The target was muconolactone delta-isomerase from Granulicella pectinivorans, possibly a single domain of it: MKRLLLVLLSFAFLSAGLHAQGPVKTTRILAILTIKPGVQRSEFAKLMPDEVKATVRLYLEGKISEWYARGDGKGVVFLMDCATVDEAKALTAELPLDKAGYAEFTFMPLGPLTPLHWLLGDAPGQAAAK

The starting binder was a nanobody: EVQLVESGGGQVETGGSLRLSCQASGSTFSIKSMAWFRQRPGKEREFVATIYRRSGSTTYGSSVKGRFTISRDNAKSTVYLQMNSLKPEDTAVYYCYARRSGDVSWGQGTQVTVSS

Here is the predicted structure of the unmutated complex.
């Protein structure tokens, strides 16, 4: 009876702990650009000088911190310095590829890696404060 | 903590103008950007405008671009929304928003009503 109760409490504690890992607080937005299927290369290429200028402007204004070509060759990703998808949408709507209807965006909210505090777990109270 | 208090809401006729203010208090040095959002009757909250603290750069929602202007007074920890050429569809509760490195804060909102 006592041992069975301890096992049930331990299992419930583990489940509650895992379940208590809620959504990560959003601090950045990843914007994933895909060129739509069927967009002709000649039309896409005409916009690229203006697209590059617009992207660099966003970077210089502090609205994008980094951006990369996708390894699958289908577009780019932007790391946006904002905490809501609506703000990110407003930022990407200024881009020539988006204005032309050639781009499809997926937005992924991002936040800090809360498990990284486990690297400090040998010193309780030390740097454990948020 | 950052606390936000909006003011300047009210009733105005179509084509008119109104200026909203939002004063921030608390840990205001940590603010990265401030913004306005609005919630129109029966609609979800939508983005209106953002201003970045460091660069002063601004971004606007498509429905207000060219009519609304966000600005700031850093000495007063205050942001403003100048709303010109108002339309009935601008009727909403307007919310101030502040973003910090690890947190966001919302104001309680101020009502704007645009009448014919």
């Amino acid at each position: 009876m006592k041992r069975l109760l301890l096992v049930l409490l331990s299992f419930a504690f583990l489940s509650a702990g895992l379940h208590a890992q809620g959504p990560v607080k959003t601090t950045r937005i990843l914007a994933i650009l895909t060129i739509k299927p069927g967009v002709q290369r000649s039309e896409f290429a005409k916009l690229m000088p203006d697209e590059v200028k617009a992207t660099v402007r966003l970077y210089l204004e502090g609205k994008i911190s980094e951006w990369y070509a996708r390894g699958d060759g289908k577009g780019v990703v932007f790391l946006m310095d904002c905490a809501t998808v609506d703000e990110a949408k407003a930022l990407t709507a200024e881009l020539p590829l988006d204005k032309a209807g050639y781009a499809e965006f997926t937005f992924m909210p991002l936040g800090p890696l809360t498990p990284l505090h486990w690297l400090l777990g040998d010193a309780p109270g030390q740097a454990a404060a948020k | 903590e950052v606390q936000l208090v909006e003011s300047g809401g009210g009733q105005v006729e179509t084509g008119g103008s109104l200026r909203l203010s939002c004063q921030a208090s608390g840990s205001t040095f940590s603010i990265k950007s401030m913004a306005w959002f609005r919630q129109r009757p029966g609609k979800e909250r939508e983005f209106v405008a953002t201003i970045y603290r460091r660069s002063g750069s601004t971004t606007y929602g498509s429905s207000v671009k060219g009519r609304f202007t966000i600005s700031r007074d850093n000495a007063k920890s205050t942001v403003y929304l100048q709303m010109n050429s108002l339309k009935p569809e601008d009727t909403a509760v307007y919310y101030c928003y502040a973003r910090r490195s690890g947190d966001v804060s919302w104001g309680q909102g101020t009502q704007v009503t645009v009448s014919s």

Residues are numbered sequentially along each chain, not by an antibody scheme. Every structure and binding effect here is a computed estimate, and none was measured.

The site combined a helical surface (Glu61, Asp86, Glu87, Ala90, Leu91, Glu94), strand residues Thr27 and Arg28, and loops bearing Lys25, Lys63 and Asp81 to Thr84. The binder's CDR2 lay across Glu61 and Lys63, its framework Phe37 and Phe47 covered the area around Glu87, and CDR3 reached Asp81 and Lys25. Each mutant was compared with the incumbent, the best design so far. Substitutions always refer to the binder, and the residues they touched to the target.

The first mutant combined Ser57 to Asn in CDR2 with Ser101 to Asn in CDR3. Ser57 had hydrogen-bonded to Glu61 and Lys63, while Ser101 had only grazed Thr27. With these substitutions, predicted binding weakened sharply. No reliable complex emerged, and the starting design stayed. The longer Asn57 may not have fitted where serine did.

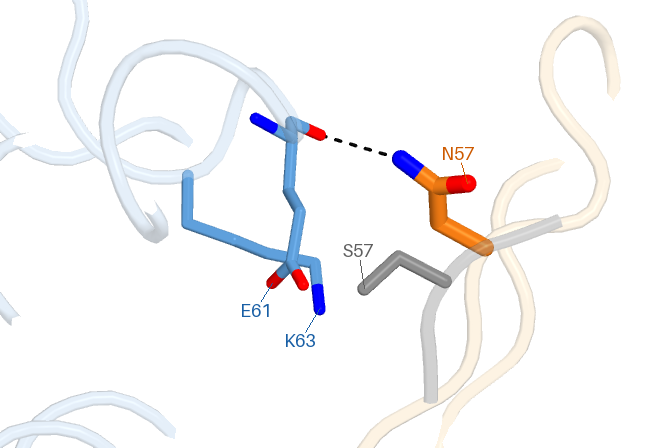
Ser57 to Asn beside Glu61 and Lys63, with the old side chain gray, the new one orange and target residues blue, as in all close-ups. Only one of the repeated predictions is pictured each time, with dashes for its possible hydrogen bonds; only those that persist from model to model count as bonds in the text.

Next came Ser101 to Asp and Gly102 to Asp, at CDR3 positions that both brushed Thr27, with Gly102 also near Lys25. The computed verdict was that the pair strengthened binding, and it became the incumbent. The backbone of Asp101 hydrogen-bonded to Thr27, and the binder's Arg99 bonded to that threonine's backbone, although Lys32 and Arg99 lost their salt bridges to the target's Asp81. Negative charge plausibly suited a patch flanked by Lys25 and Arg28.

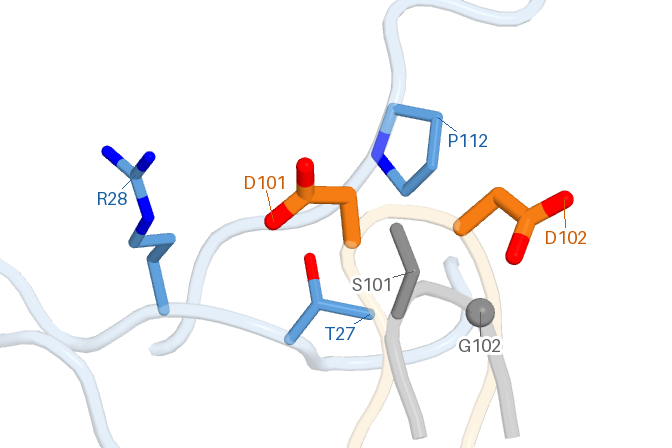
Ser101 to Asp and Gly102 to Asp, with the target's Thr27, Arg28 and Pro112.

Ser55 to Gly was paired with Asp101 to Tyr. Ser55 had hydrogen-bonded to the backbone of Glu61, and Asp101 held its backbone bond to Thr27. This mutant's predicted grip was far looser than before. It could not be placed with confidence and was dropped. Losing the serine hydroxyl or the acid near Arg28 could each have contributed.

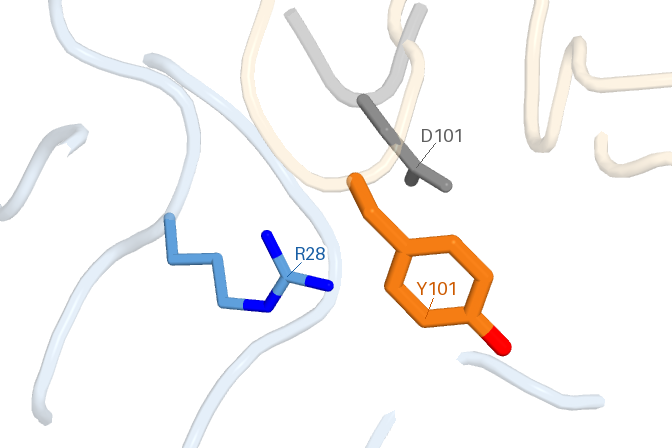
Asp101 to Tyr beside the target's Arg28.

Another mutant carried Thr59 to Leu and Asp103 to Trp. Thr59, in CDR2, had bonded to Lys63 and rested against Ala90 and Leu91, while Asp103, in CDR3, formed a salt bridge with Lys25. The short version: likely much worse binding, so neither was kept. Leu59 lay against Glu87, Ala90 and Leu91 but could not bond to Lys63, and Trp103 merely skimmed Thr27. The binder's Lys65 also lost its bridge to Glu94. The added hydrophobic surface apparently did not repay the lost polar contacts.

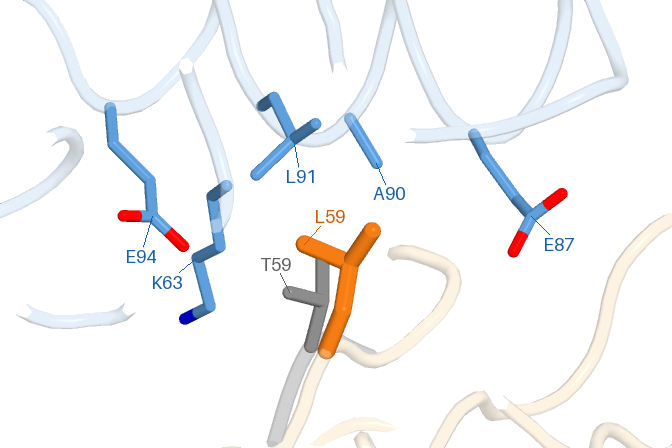
Thr59 to Leu among the target's Lys63, Glu87, Ala90, Leu91 and Glu94.

Tyr97 to His and Arg99 to Ile both fell in CDR3. Tyr97 had leaned on Ala83, and Arg99 had stretched along Asp81, Cys82 and Ala83, bonding to the backbones of Thr27 and Asp81. For predicted binding, the combination was very harmful. It gave no trustworthy pose and was discarded. A short, branched isoleucine presumably could not replace arginine's reach or hydrogen bonds.

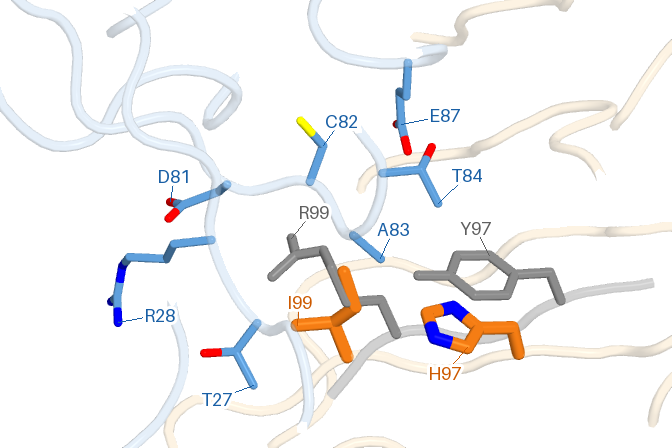
Tyr97 to His and Arg99 to Ile, with the target's Thr27, Arg28, Asp81 to Thr84 and Glu87.

Tyr97 to Arg was then tried with Asp102 to Ile. The tyrosine still lay on Ala83, and Asp102 had only fleeting contact with Lys25, Thr27 and Pro112. If these substitutions were made, binding would probably be improved, so the mutant became the incumbent. Arg97 formed a salt bridge with Glu87, whereas Ile102 stayed peripheral and the binder's Asp103 lost its hold on Lys25. The new charge pair was the likelier source of the gain, though it was never tested alone.

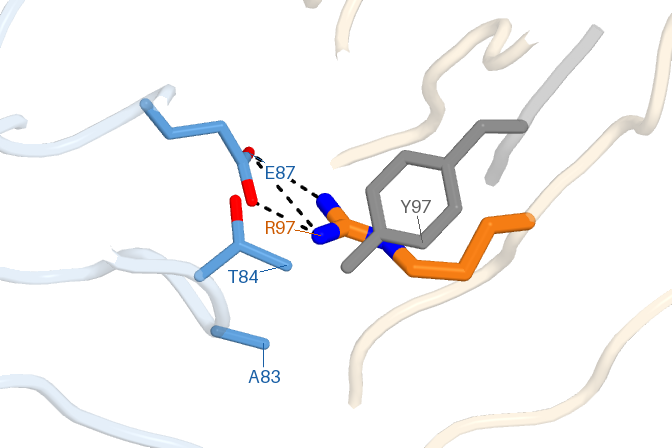
Tyr97 to Arg, with the target's Ala83, Thr84 and Glu87.

In CDR2, Tyr52 to Asp accompanied Ser57 to Tyr. Tyr52 had covered Gly62, Lys63 and Asp81 and bonded to the Asp81 backbone, while Ser57 bonded to Glu61 and Lys63. With this pair, computed binding fell steeply. No dependable arrangement was found, and the incumbent stood. Asp52 would have replaced a broad ring with an acid near Asp81, and Tyr57 may have crowded Glu61.

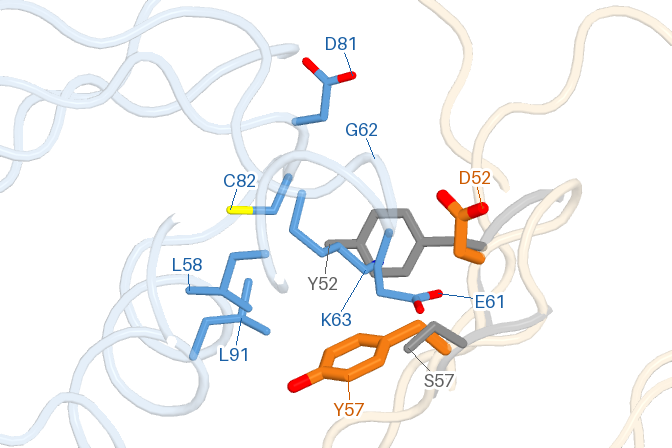
Tyr52 to Asp and Ser57 to Tyr, with the target's Glu61, Gly62, Lys63 and Asp81.

Arg99 to Ser came with Asp101 to Lys. Arg99 spanned Thr27 and Asp81 to Ala83, and Asp101 by now had a salt bridge to Arg28. My guess from the modelling is that the pair greatly weakened binding, and it was not carried forward. Ser99 hardly reached Ala83, and Lys101 kept the backbone bond to Thr27 but lost the bridge. The binder's Lys32 regained its bridge to Asp81, which seemingly could not offset a vacated surface and a positive charge near Arg28.

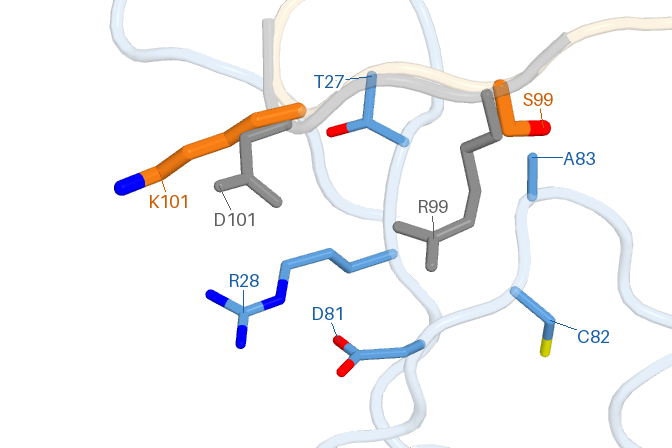
Arg99 to Ser and Asp101 to Lys, with the target's Thr27, Arg28 and Asp81 to Ala83.

Ser57 to Asp was combined with Arg100 to Leu. Ser57 bonded to Glu61 and Lys63, whereas Arg100, in CDR3, only brushed Thr27. The mutant's expected grip was much looser than the incumbent's. Its position on the target was uncertain, and it was set aside. Aspartate might have paired with Lys63, but it would also have faced Glu61, a plausible source of repulsion.

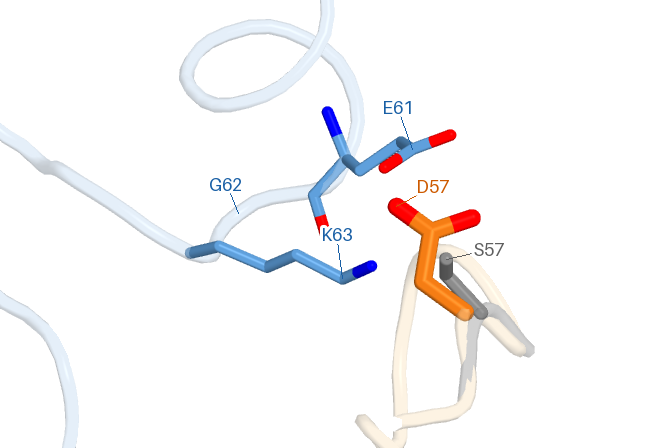
Ser57 to Asp, laid onto the earlier design's pose beside the target's Glu61, Gly62 and Lys63.

Tyr52 to Lys and Ile102 to Phe replaced the ring lying over Gly62, Lys63 and Asp81 and a residue that skirted Thr27 and Pro112. In short, binding was likely far worse. No convincing complex formed, and the incumbent remained. Both an acid and a base had now fared badly at position 52, suggesting that the ring's shape and hydrogen bond mattered, although each came with a second substitution.

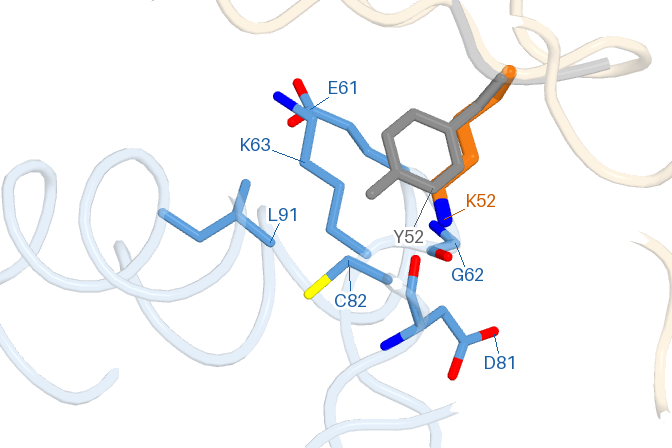
Tyr52 to Lys, laid onto the earlier design's pose near the target's Glu61, Lys63 and Asp81.

Arg100 to Asn was joined by Ile102 to Asp, a return to an earlier residue. Both old side chains lightly touched Thr27, and Ile102 also Pro112. For predicted binding, the pair was beneficial, and it became the incumbent. Neither new residue made firm contact, but the binder's Asp101 settled against Arg28 and Asp103 against Lys25, while Arg99 no longer sat close to the like-charged Arg28. A more negative loop may have suited this basic patch better.

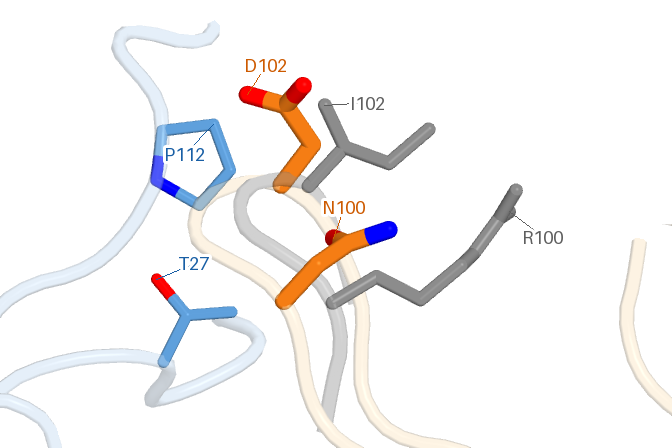
Arg100 to Asn and Ile102 to Asp, with the target's Thr27 and Pro112.

Thr58 to Asp was tested with Arg99 to Tyr. The backbone of Thr58, in CDR2, bonded to Lys63, and Arg99 now had a salt bridge with Asp81. With these substitutions in place, binding would probably be compromised, so the incumbent was retained. Tyr99 preserved much of arginine's footprint and added a hydrogen bond to Arg28, but gave up the bridge, and Asp58 scarcely met Lys63. Either loss could explain the decline.

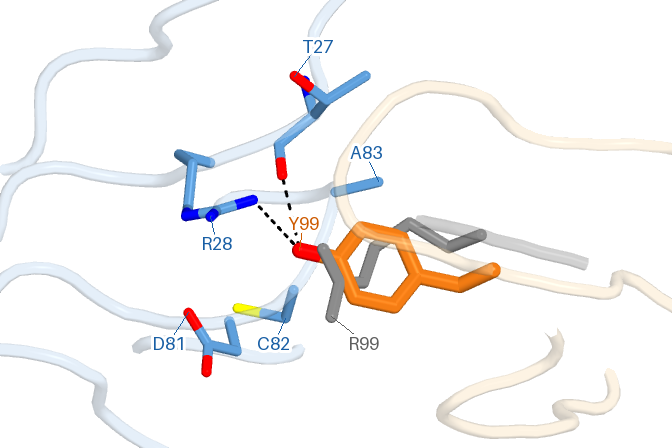
Arg99 to Tyr, with the target's Thr27, Arg28 and Asp81 to Ala83.

Asp101 to Phe and Asp102 to Asn altered the acidic stretch of CDR3. Asp101 bridged to Arg28, though it also lay near the like-charged Asp81, and Asp102 sat at the edge of the site. With both changes, modelled binding weakened, and neither was adopted. Phe101 kept the backbone bond to Thr27 and still touched Arg28, while Asn102 remained marginal. The lost negative charge was the probable cost.

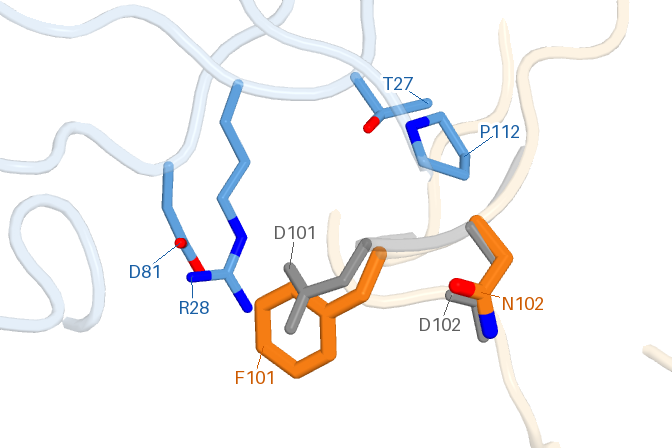
Asp101 to Phe and Asp102 to Asn, with the target's Thr27, Arg28, Asp81 and Pro112.

Thr50 to Tyr was paired with Arg99 to Trp. Thr50, in CDR2, hydrogen-bonded to Glu87, and Arg99 linked Thr27 with Asp81. The prediction was that these substitutions severely weakened binding. The mutant found no credible pose and was rejected. Large rings may have overfilled the interface, and tryptophan could not supply arginine's charge.

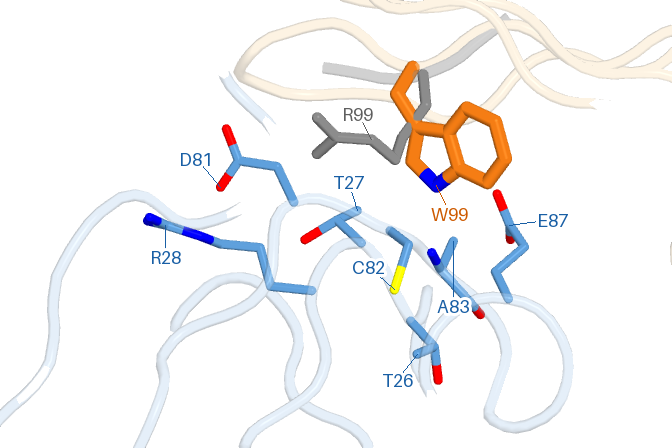
Arg99 to Trp, laid onto the earlier design's pose near the target's Thr27, Arg28, Asp81 and Glu87.

Ser55 to His and Ser57 to Phe replaced serines that both hydrogen-bonded to Glu61, Ser55 through the glutamate's backbone. This mutant's computed hold was far looser than before, leaving the incumbent in place. His55 made no lasting contact, and Phe57 lay against Glu61 without bonding to it. Small hydroxyl side chains seemed to fit this spot better than rings.

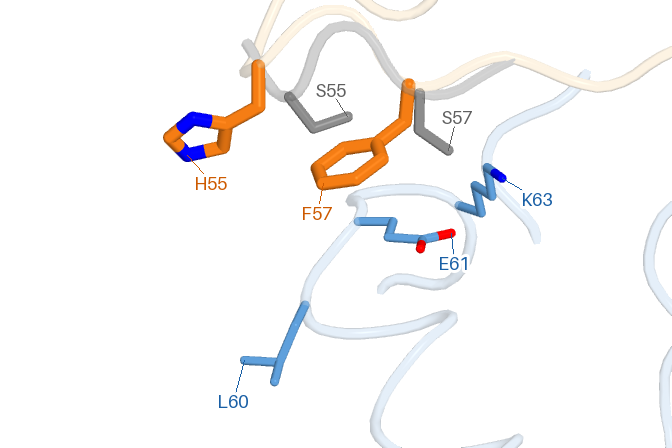
Ser55 to His and Ser57 to Phe, with the target's Leu60, Glu61 and Lys63.

The best design overall carried Tyr97 to Arg, Arg100 to Asn, Ser101 to Asp and Gly102 to Asp, all in CDR3. It was predicted to bind far better than the start, with a confidently modelled interface.

Its sequence was: EVQLVESGGGQVETGGSLRLSCQASGSTFSIKSMAWFRQRPGKEREFVATIYRRSGSTTYGSSVKGRFTISRDNAKSTVYLQMNSLKPEDTAVYYCRARNDDDVSWGQGTQVTVSS

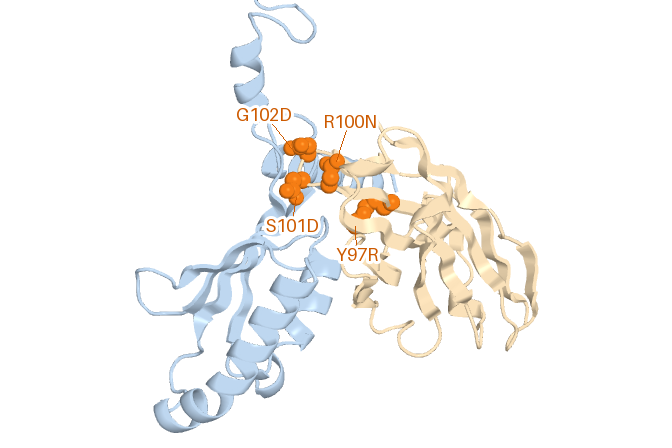
The final complex, with the target pale blue, the binder pale orange and side chains that differ from the start as orange spheres.

Since substitutions always came in pairs, the lessons for single positions are inferences. The predictions favored a CDR3 whose charges mirrored the target's: Arg97 for Glu87, a long Arg99 running along Asp81 to Ala83, Asp101 for Arg28 and Asp103 for Lys25. At the periphery they favored Asn100 with Asp102. In CDR2 they favored keeping the ring of Tyr52 over Lys63 and Asp81, small hydroxyl residues at 55 and 57 for Glu61, Thr50 for Glu87, and Thr58 and Thr59 beside Lys63 and Leu91. Lys32, Phe37 and Phe47 also contributed to the binder's interface but were never varied. The predictions argued against bulk or an acid at 57, a charged residue at 52, replacing Arg99, and trading the acids at 101 and 103 for aromatic side chains or, at 101, a basic one.